# Reading a Minibinder Interface with a DUF7007 Protein

The starting design is a 93-residue minibinder that rests its second and third helices, and the loop leading into the second, against a DUF7007 domain-containing protein from Oscillospiraceae. Nothing here is measured in an experiment: the structures and the binding outcomes are both computed.

Target sequence: MREPSFSPWGEIQSCDTLYPGIYLVTTPGHGGIIVEPTAALYLSSNARKCGFRDGGYLCFEEDCCEQVVLRELLDRGMWKLPERIKDKEGFEKEINRTIEKYHPNYWRARAAGKTVPRPVTCSRQRKEAPTR

Starting design: SRYRRRAERLLEENRGSSSFRFFRLIKRFLALMDEPDPEKRSRYLRRAARKLERFAEVVDPRIAESVRELIRLVRRYDREKRRRYGLPPGGGQ

This is the structural model for those sequences.
Amino acid sequence: MREPSFSPWGEIQSCDTLYPGIYLVTTPGHGGIIVEPTAALYLSSNARKCGFRDGGYLCFEEDCCEQVVLRELLDRGMWKLPERIKDKEGFEKEINRTIEKYHPNYWRARAAGKTVPRPVTCSRQRKEAPTR
Amino acid sequence: SRYRRRAERLLEENRGSSSFRFFRLIKRFLALMDEPDPEKRSRYLRRAARKLERFAEVVDPRIAESVRELIRLVRRYDREKRRRYGLPPGGGQ
Repeated sequence: MREPSFSPWGEIQSCDTLYPGIYLVTTPGHGGIIVEPTAALYLSSNARKCGFRDGGYLCFEEDCCEQVVLRELLDRGMWKLPERIKDKEGFEKEINRTIEKYHPNYWRARAAGKTVPRPVTCSRQRKEAPTR
Repeated sequence: SRYRRRAERLLEENRGSSSFRFFRLIKRFLALMDEPDPEKRSRYLRRAARKLERFAEVVDPRIAESVRELIRLVRRYDREKRRRYGLPPGGGQ
């Protein structure tokens, strides 16, 4: 997995890998999370609806959308808060409030258990690869 | 600069904060002070101030004053740099 060379928000000034294929980027005027096409499969369909496509990548702008990705990664144990964040419960409450405000459909789906990660070995996946 | 030092103090005061968005916006302000394009800098400083104002609507009361202080710093810095930028250009135009 290579760090992205471009962003929909301008020149990348910093790039943090949250998980292989999932990057938190900062530009001088904006930023967000960029998700490679293959890594987007780790996210629930409800989460993917909160992003936008750019150059084949799934992108989540800061302030209102990237929090959905952080919530998904935390729920899946795929990412941990940086050590500098001492109040982990407060961090989660803040992202949850933001998601509830800007993505109430996602928040309701999560409350209903609809964003739960699916097993990677589900029968549907095996059925899709009969041509081995 | 005085703006940089105050922003760095805000960053340190909020290092362990639960507010990921506030911490990021402090860091963005610090980075924008090094932006060489004055029009791009002003555009993004104003955008950062608007983001902070929206964030202030949902922020934990314990950091609300720090958020308001950062808004004031960003807007003041932008005004000062716009005035300075408007002075006769050196060799560049």

The binder's loop lies along target Lys86, Asp87, Gly90 and Glu94. Helix 2 runs from a hydrophobic patch around target Phe91, past the acidic Glu62 and Glu66, to the target loop of Pro28, Gly29 and His30. Helix 3 meets that same loop and continues past target Asp63 toward Lys101.

Each step makes one replacement in the working design, meaning the best binder so far, and is judged against it.

## 1. R28L

Problem: Binder Arg28, in helix 2, lies against target Pro28 and His30, hydrogen-bonds to the His30 backbone and forms a salt bridge with Glu62. True or false: R28L weakens predicted binding.

Solution: True, it becomes far weaker, and the starting design stays. The variant cannot be placed on the target with confidence, so its contacts are unknown. Leucine has neither a charge nor a side-chain hydrogen-bond donor, which probably costs it both polar links.

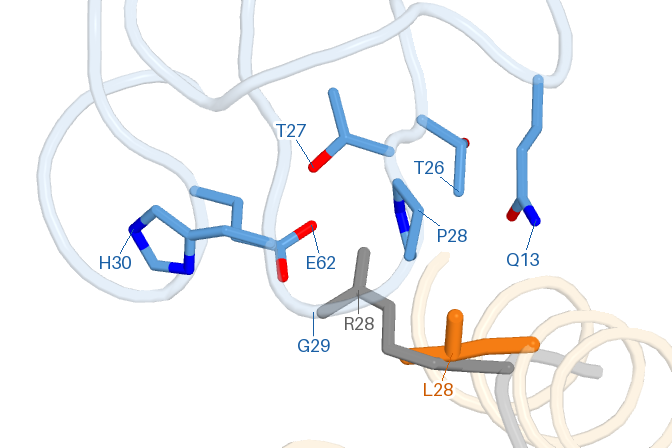
R28L, with the old side chain in gray, the new one in orange, and target residues including Pro28, His30 and Glu62 in blue. In every panel, a dashed line is a polar contact in that particular model; only those that persist from model to model count as bonds in the text.

## 2. R28D

Problem: Aspartate puts a negative charge where binder Arg28 meets target His30 and Glu62. Would the R28D variant be expected to bind more weakly than the working design, or more strongly?

Solution: Much more weakly, most likely, so Arg28 stays. No reliable bound arrangement emerges. A short acid cannot donate arginine's hydrogen bond, and it would plausibly be repelled by target Glu62.

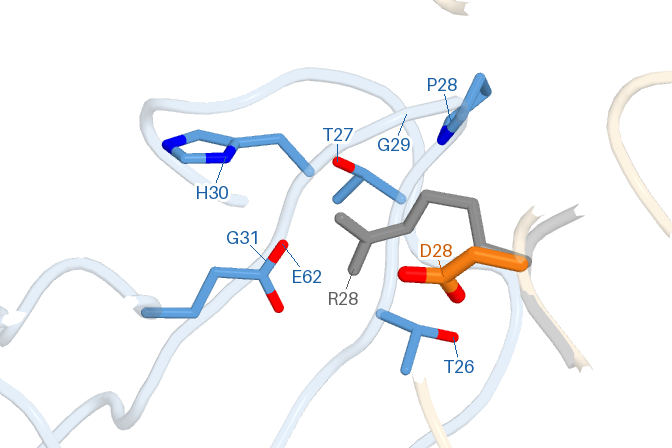
R28D beside target Pro28, Gly29, His30 and Glu62.

## 3. F20V

Problem: Binder Phe20, early in helix 2, nestles against target Leu24, Leu70 and Phe91. What does F20V do to predicted affinity?

Solution: Nothing meaningful; it holds steady, and the replacement is not kept. Of those partners valine retains only Phe91, while the backbone of binder Arg15 gains a hydrogen bond to target Arg84. Either the aromatic ring adds little here, or the new bond offsets its loss.

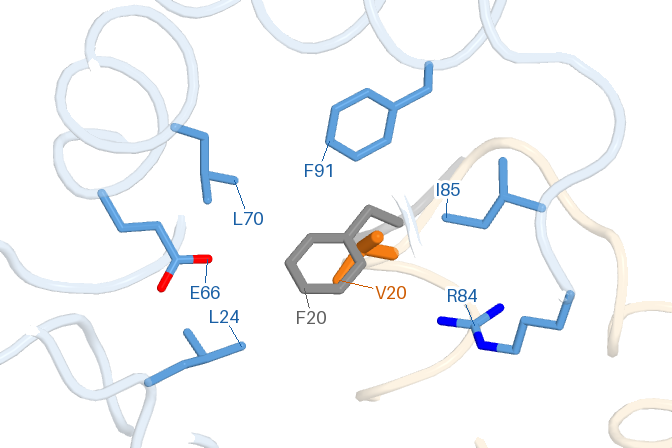
F20V among target Leu24, Leu70 and Phe91.

## 4. F20M

Problem: Methionine offers a flexible chain in place of the binder's Phe20 ring, which touches target Leu24, Leu70 and Phe91. Does F20M reduce computed affinity?

Solution: No, it seems to increase, and F20M enters the working design. Met20 keeps target Phe91 and exchanges the leucines for Trp79, while binder Arg24 loses its close packing with target Glu62 but keeps the salt bridge. An unbranched hydrophobic chain may follow the shape of this patch better than a rigid ring or a short valine.

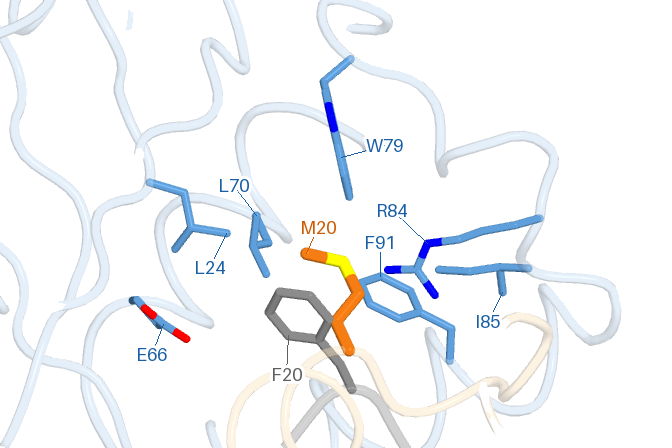
F20M with target Leu24, Leu70, Trp79 and Phe91.

## 5. R28P

Problem: In the working design, binder Arg28 rests on target His30, bonds to its backbone and pairs with Glu62. What's the verdict on R28P?

Solution: Unfavourable, with far weaker predicted binding, so it is set aside. How this variant sits on the target is uncertain. Proline cannot supply arginine's polar interactions, and because it lacks a backbone NH it may also disturb helix 2.

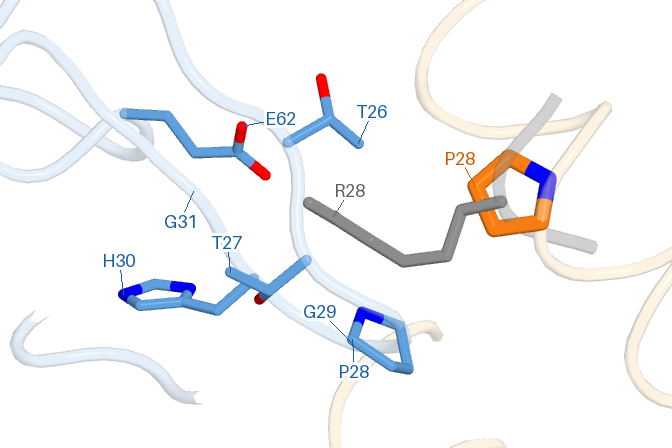
R28P near target Gly29, His30 and Glu62.

## 6. R24H

Problem: Binder Arg24, in helix 2, forms salt bridges with target Glu62 and Glu66. True or false: R24H makes the design a weaker binder in the model.

Solution: False; modelled binding barely shifts, and Arg24 is retained. Histidine loses both bridges and only grazes target Leu24 and Arg84. The contacts do not explain this tolerance, although a salt bridge can be worth little once the cost of taking its charges out of water is paid.

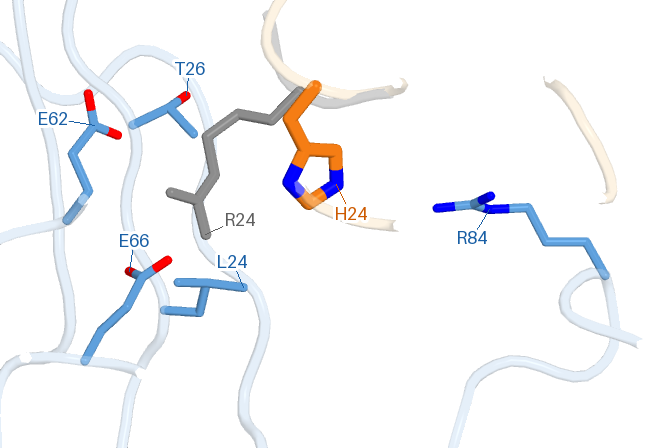
R24H with target Leu24, Glu62, Glu66 and Arg84.

## 7. M20W

Problem: Binder Met20 sits against target Trp79 and Phe91. Would the M20W variant be predicted to bind more weakly than the working design, or more strongly?

Solution: More weakly, most likely, so methionine stays. Tryptophan keeps both partners and adds target Leu24 and Pro82. Touching more residues need not mean fitting better: the bulky, rigid ring system may sit awkwardly where methionine can adapt.

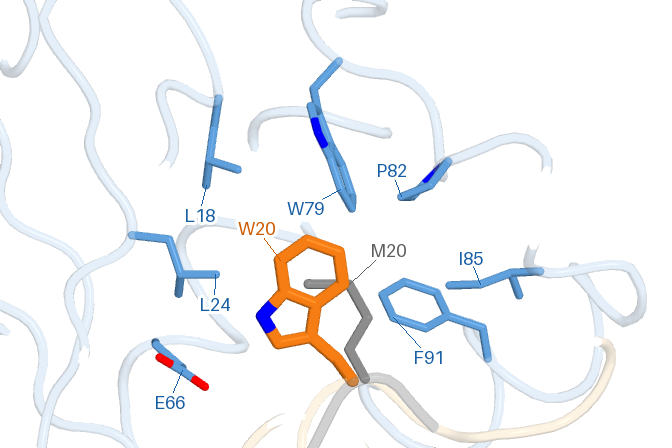
M20W among target Leu24, Trp79, Pro82 and Phe91.

## 8. Y44G

Problem: Binder Tyr44, in helix 3, covers target Pro28 and Gly29. What does Y44G do to the binder's computed affinity?

Solution: It lowers it, and Tyr44 stays. Glycine makes no lasting contact with the target. The lost packing is a likely cause, and glycine's backbone flexibility may also loosen the helix.

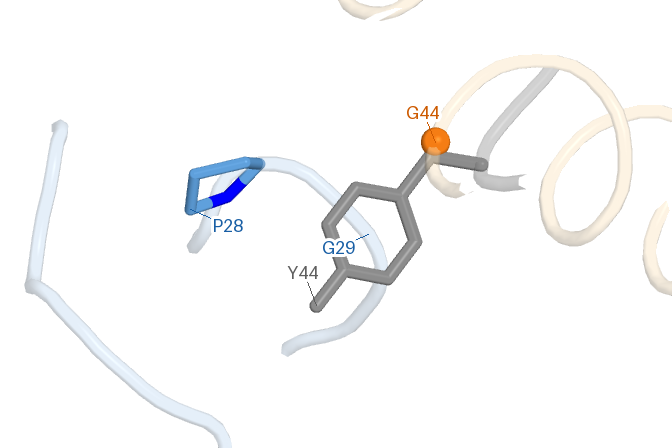
Y44G opposite target Pro28 and Gly29.

## 9. S19Y

Problem: Binder Ser19, in the loop before helix 2, hydrogen-bonds to target Glu94. Does S19Y reduce predicted affinity?

Solution: Yes, it seems to decrease, so serine is kept. Tyrosine leans on target Gly90 and Glu94 without the hydrogen bond, and binder Ser18 loses contact with Gly90. Binder Arg21 gains polar links to target Glu94 and Thr98, and binder Arg24 settles against target Glu62, but these apparently do not compensate. A small hydrogen-bonding residue may suit this spot better than a large ring.

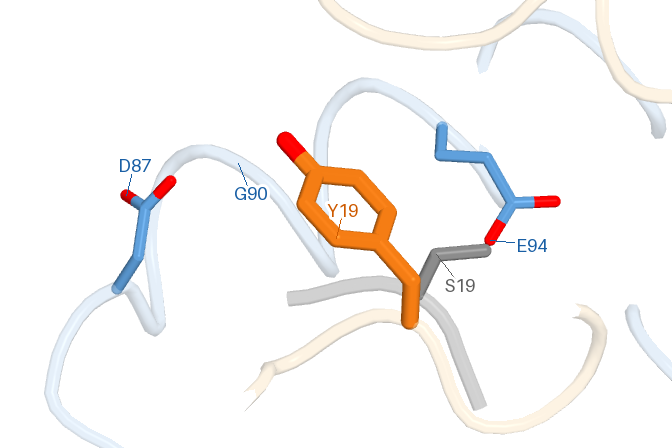
S19Y beside target Asp87, Gly90 and Glu94.

## 10. R28F

Problem: Phenylalanine offers bulk without charge where binder Arg28 engages target His30 and Glu62. What's the verdict on R28F?

Solution: Unfavourable: predicted binding is much weaker, and the working design stands. The ring contacts target Gly29 in place of arginine's partners, and binder Arg47 loses a hydrogen bond to the Gly29 backbone. Size alone seems no substitute for arginine's charged, hydrogen-bonding tip.

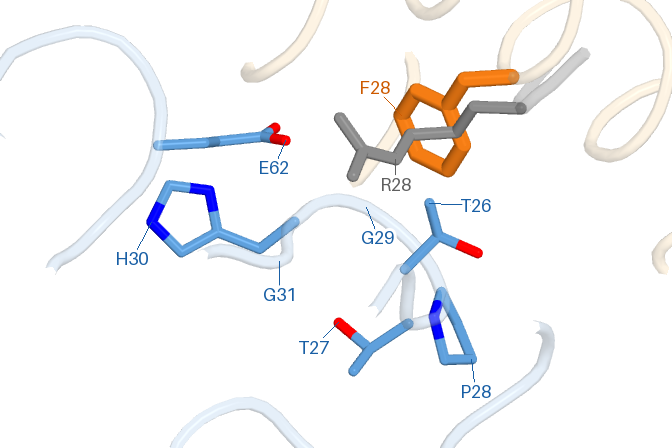
R28F with target Gly29, His30 and Glu62.

## 11. R28N

Problem: Asparagine is polar but shorter than binder Arg28, which reaches target Glu62 and the His30 backbone. True or false: R28N is expected to weaken binding.

Solution: True, computed binding weakens, though less than with the earlier replacements here, and Arg28 stays. Asparagine only brushes target Thr27, Pro28 and Gly29. Binder Lys51 trades its salt bridge with target Asp63 for a bond to the Gly29 backbone, while binder Leu32 and Arg54 gain contact with target Pro28 and Tyr102, respectively. That added packing may cushion the loss.

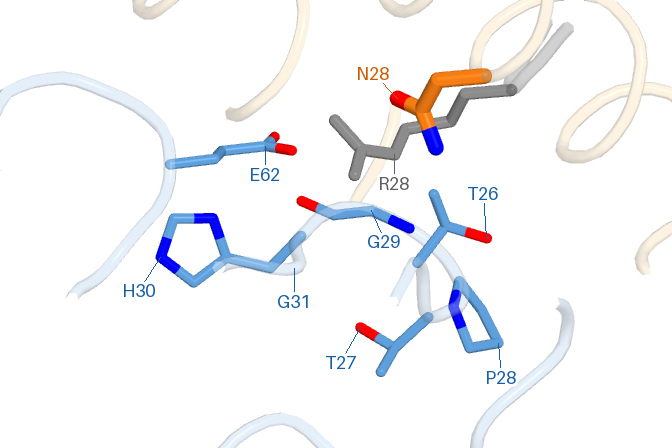
R28N near target Thr27, Pro28, Gly29 and Glu62.

## 12. A31R

Problem: Binder Ala31, in helix 2, makes only glancing contact with target Gln13. Would the A31R variant bind more weakly than the working design in the model, or more strongly?

Solution: More strongly, by prediction, and A31R is carried forward alongside F20M. Arginine just skims target Gln13, Ser14 and Thr26, so direct contacts do not readily explain the gain. Its long polar chain may suit this polar edge, and its charge may complement the acidic site nearby.

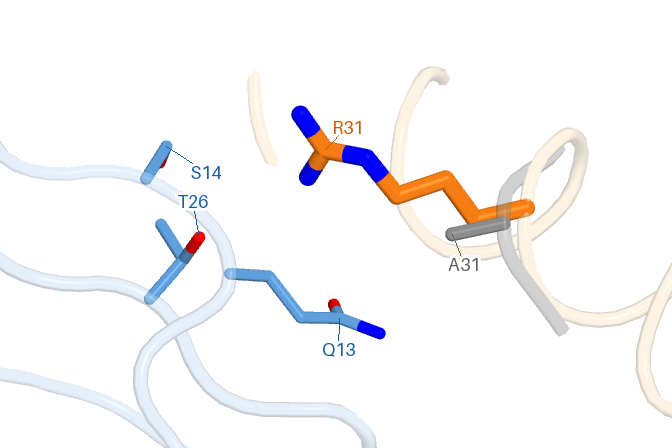
A31R beside target Gln13, Ser14 and Thr26.

## 13. R15F

Problem: Binder Arg15, in the loop, hydrogen-bonds through its backbone to target Arg84. What does R15F do to modelled affinity?

Solution: Nothing meaningful, and the replacement is not adopted. Phenylalanine keeps the bond and also lies against Arg84, while binder Ser18 loses a contact with target Phe91. A bond made by the backbone can survive a change of side chain, which probably accounts for the tolerance.

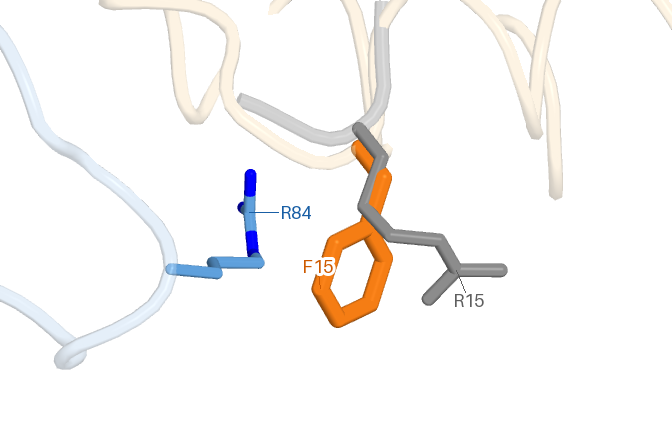
R15F next to target Arg84.

## 14. R31P

Problem: Binder Arg31 lightly touches target Gln13, Ser14 and Thr26. Does R31P reduce predicted affinity?

Solution: Yes, it seems to fall sharply, so Arg31 remains. Proline holds no stable contact with the target. Farther away, binder Gly16 loses its backbone bond with target Lys86, and binder Ser18 leaves target Phe91. So large an effect at a lightly engaged position suggests that proline distorts helix 2.

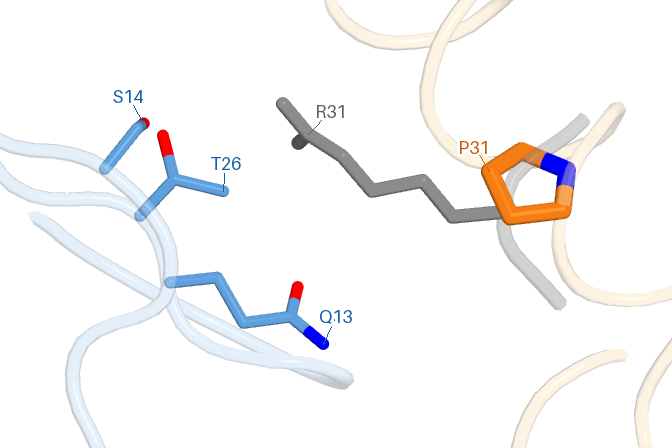
R31P with target Gln13, Ser14 and Thr26.

## 15. R28S

Problem: Serine places a small hydroxyl where binder Arg28 bonds to target His30 and Glu62. What's the verdict on R28S?

Solution: Unfavourable, with far weaker computed binding, and it is dropped. Serine finds no steady partner, presumably being too short. Binder Lys51 again swaps target Asp63 for the Gly29 backbone, and binder Gly16 and Ser18 lose target Lys86 and Phe91, respectively. Polarity without reach or charge appears insufficient.

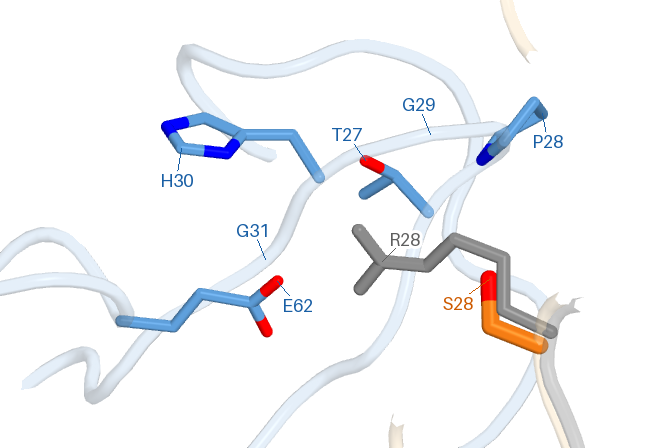
R28S near target Gly29, His30 and Glu62.

## 16. R21Q

Problem: Binder Arg21, in helix 2, rests against target Asp63 and hydrogen-bonds to its backbone. True or false: R21Q makes predicted binding weaker.

Solution: False; it barely shifts, and the working design keeps Arg21. Glutamine also hydrogen-bonds to Asp63, while binder Arg24 and Arg28 add packing against target Glu62 and Gly29, respectively. A neutral polar side chain seems to serve about as well as a charged one here.

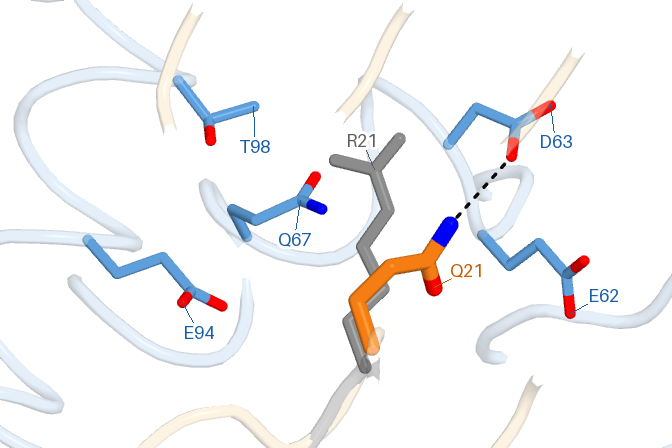
R21Q among target Glu62, Asp63, Glu94 and Thr98.

## 17. F55L

Problem: Binder Phe55, in helix 3, presses against target Glu94. Would the F55L variant be expected to bind more weakly than the working design, or more strongly?

Solution: More strongly, most likely, and F55L joins the working design. Leucine keeps the Glu94 contact. Binder Arg21 moves its hydrogen bond from the target's Asp63 backbone to Thr98, and binder Gly16 loses its bond with target Lys86. The contacts give no clear cause, but a smaller, helix-favouring side chain may let its neighbours settle more comfortably.

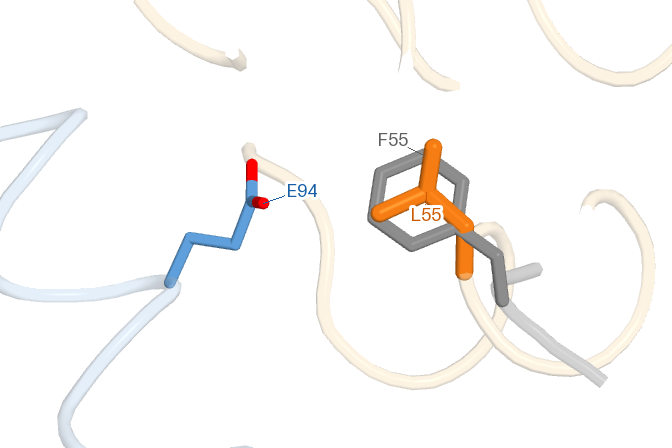
F55L against target Glu94.

## 18. Y44L

Problem: Binder Tyr44 still lies over target Pro28 and Gly29. What does Y44L do to predicted affinity?

Solution: Nothing meaningful; it holds steady, and tyrosine stays. Leucine covers the same target residues. Elsewhere, binder Arg47 trades its bond to target Gly29 for contact with His30, binder Arg21 regains the target's Asp63 backbone, binder Arg24 meets target Leu24, and binder Leu55 leaves target Glu94. Taken with Y44G, this suggests that position 44 needs hydrophobic bulk, which does not have to be aromatic.

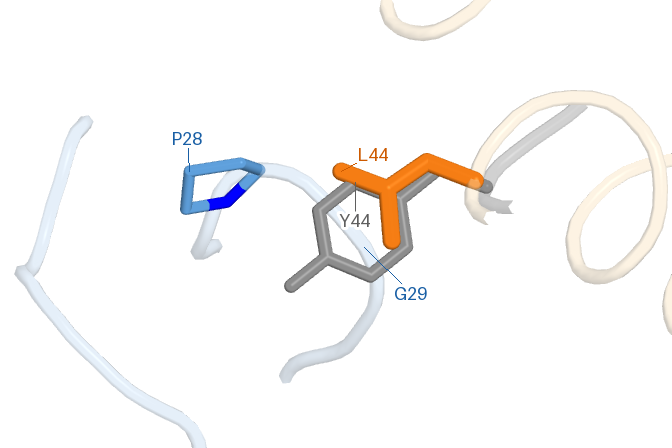
Y44L opposite target Pro28 and Gly29.

## What this target wants from a binder

The best design overall carries F20M/A31R/F55L. It is predicted to bind far better than the starting design, and its interface is modelled with confidence.

Final design: SRYRRRAERLLEENRGSSSMRFFRLIKRFLRLMDEPDPEKRSRYLRRAARKLERLAEVVDPRIAESVRELIRLVRRYDREKRRRYGLPPGGGQ

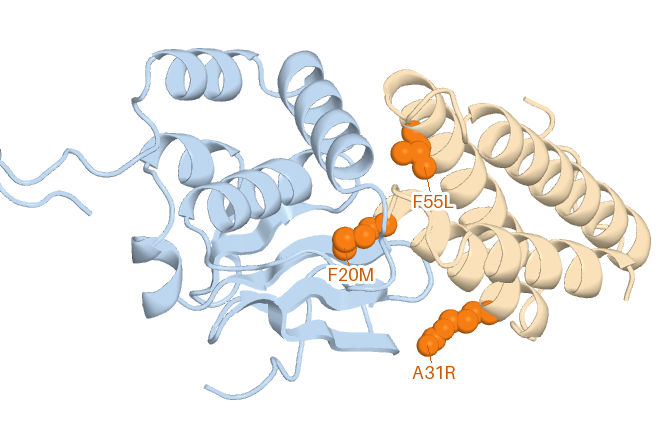
The whole final complex, with the target in pale blue, the binder in pale orange and the side chains that differ from the start as orange spheres.

Above all, the predictions favour arginine at binder position 28, where it pairs with target Glu62 and, in the final design, bonds to the backbone of Gly29 and His30. Every alternative tried there fares worse, most of them by a wide margin. Binder Lys51 and Arg54 also face this acidic part of the target, though neither is tested. Not every arginine matters equally, since binder positions 15, 21 and 24 each tolerate the replacement tried.

Around that centre, the predictions favour fit over sheer size. Binder position 20 does best with flexible methionine against target Trp79, Ile85 and Phe91. Position 55 prefers leucine to phenylalanine beside target Glu94, and position 44 accepts tyrosine or leucine over target Pro28 and Gly29. At the polar edges, serine suits position 19, bonding to target Glu94, and arginine suits position 31, where it bonds to target Gln13 in the final design.

The predictions argue against replacing binder Arg28, putting proline in helix 2, reducing position 44 to glycine, and introducing tyrosine at position 19 or tryptophan at position 20.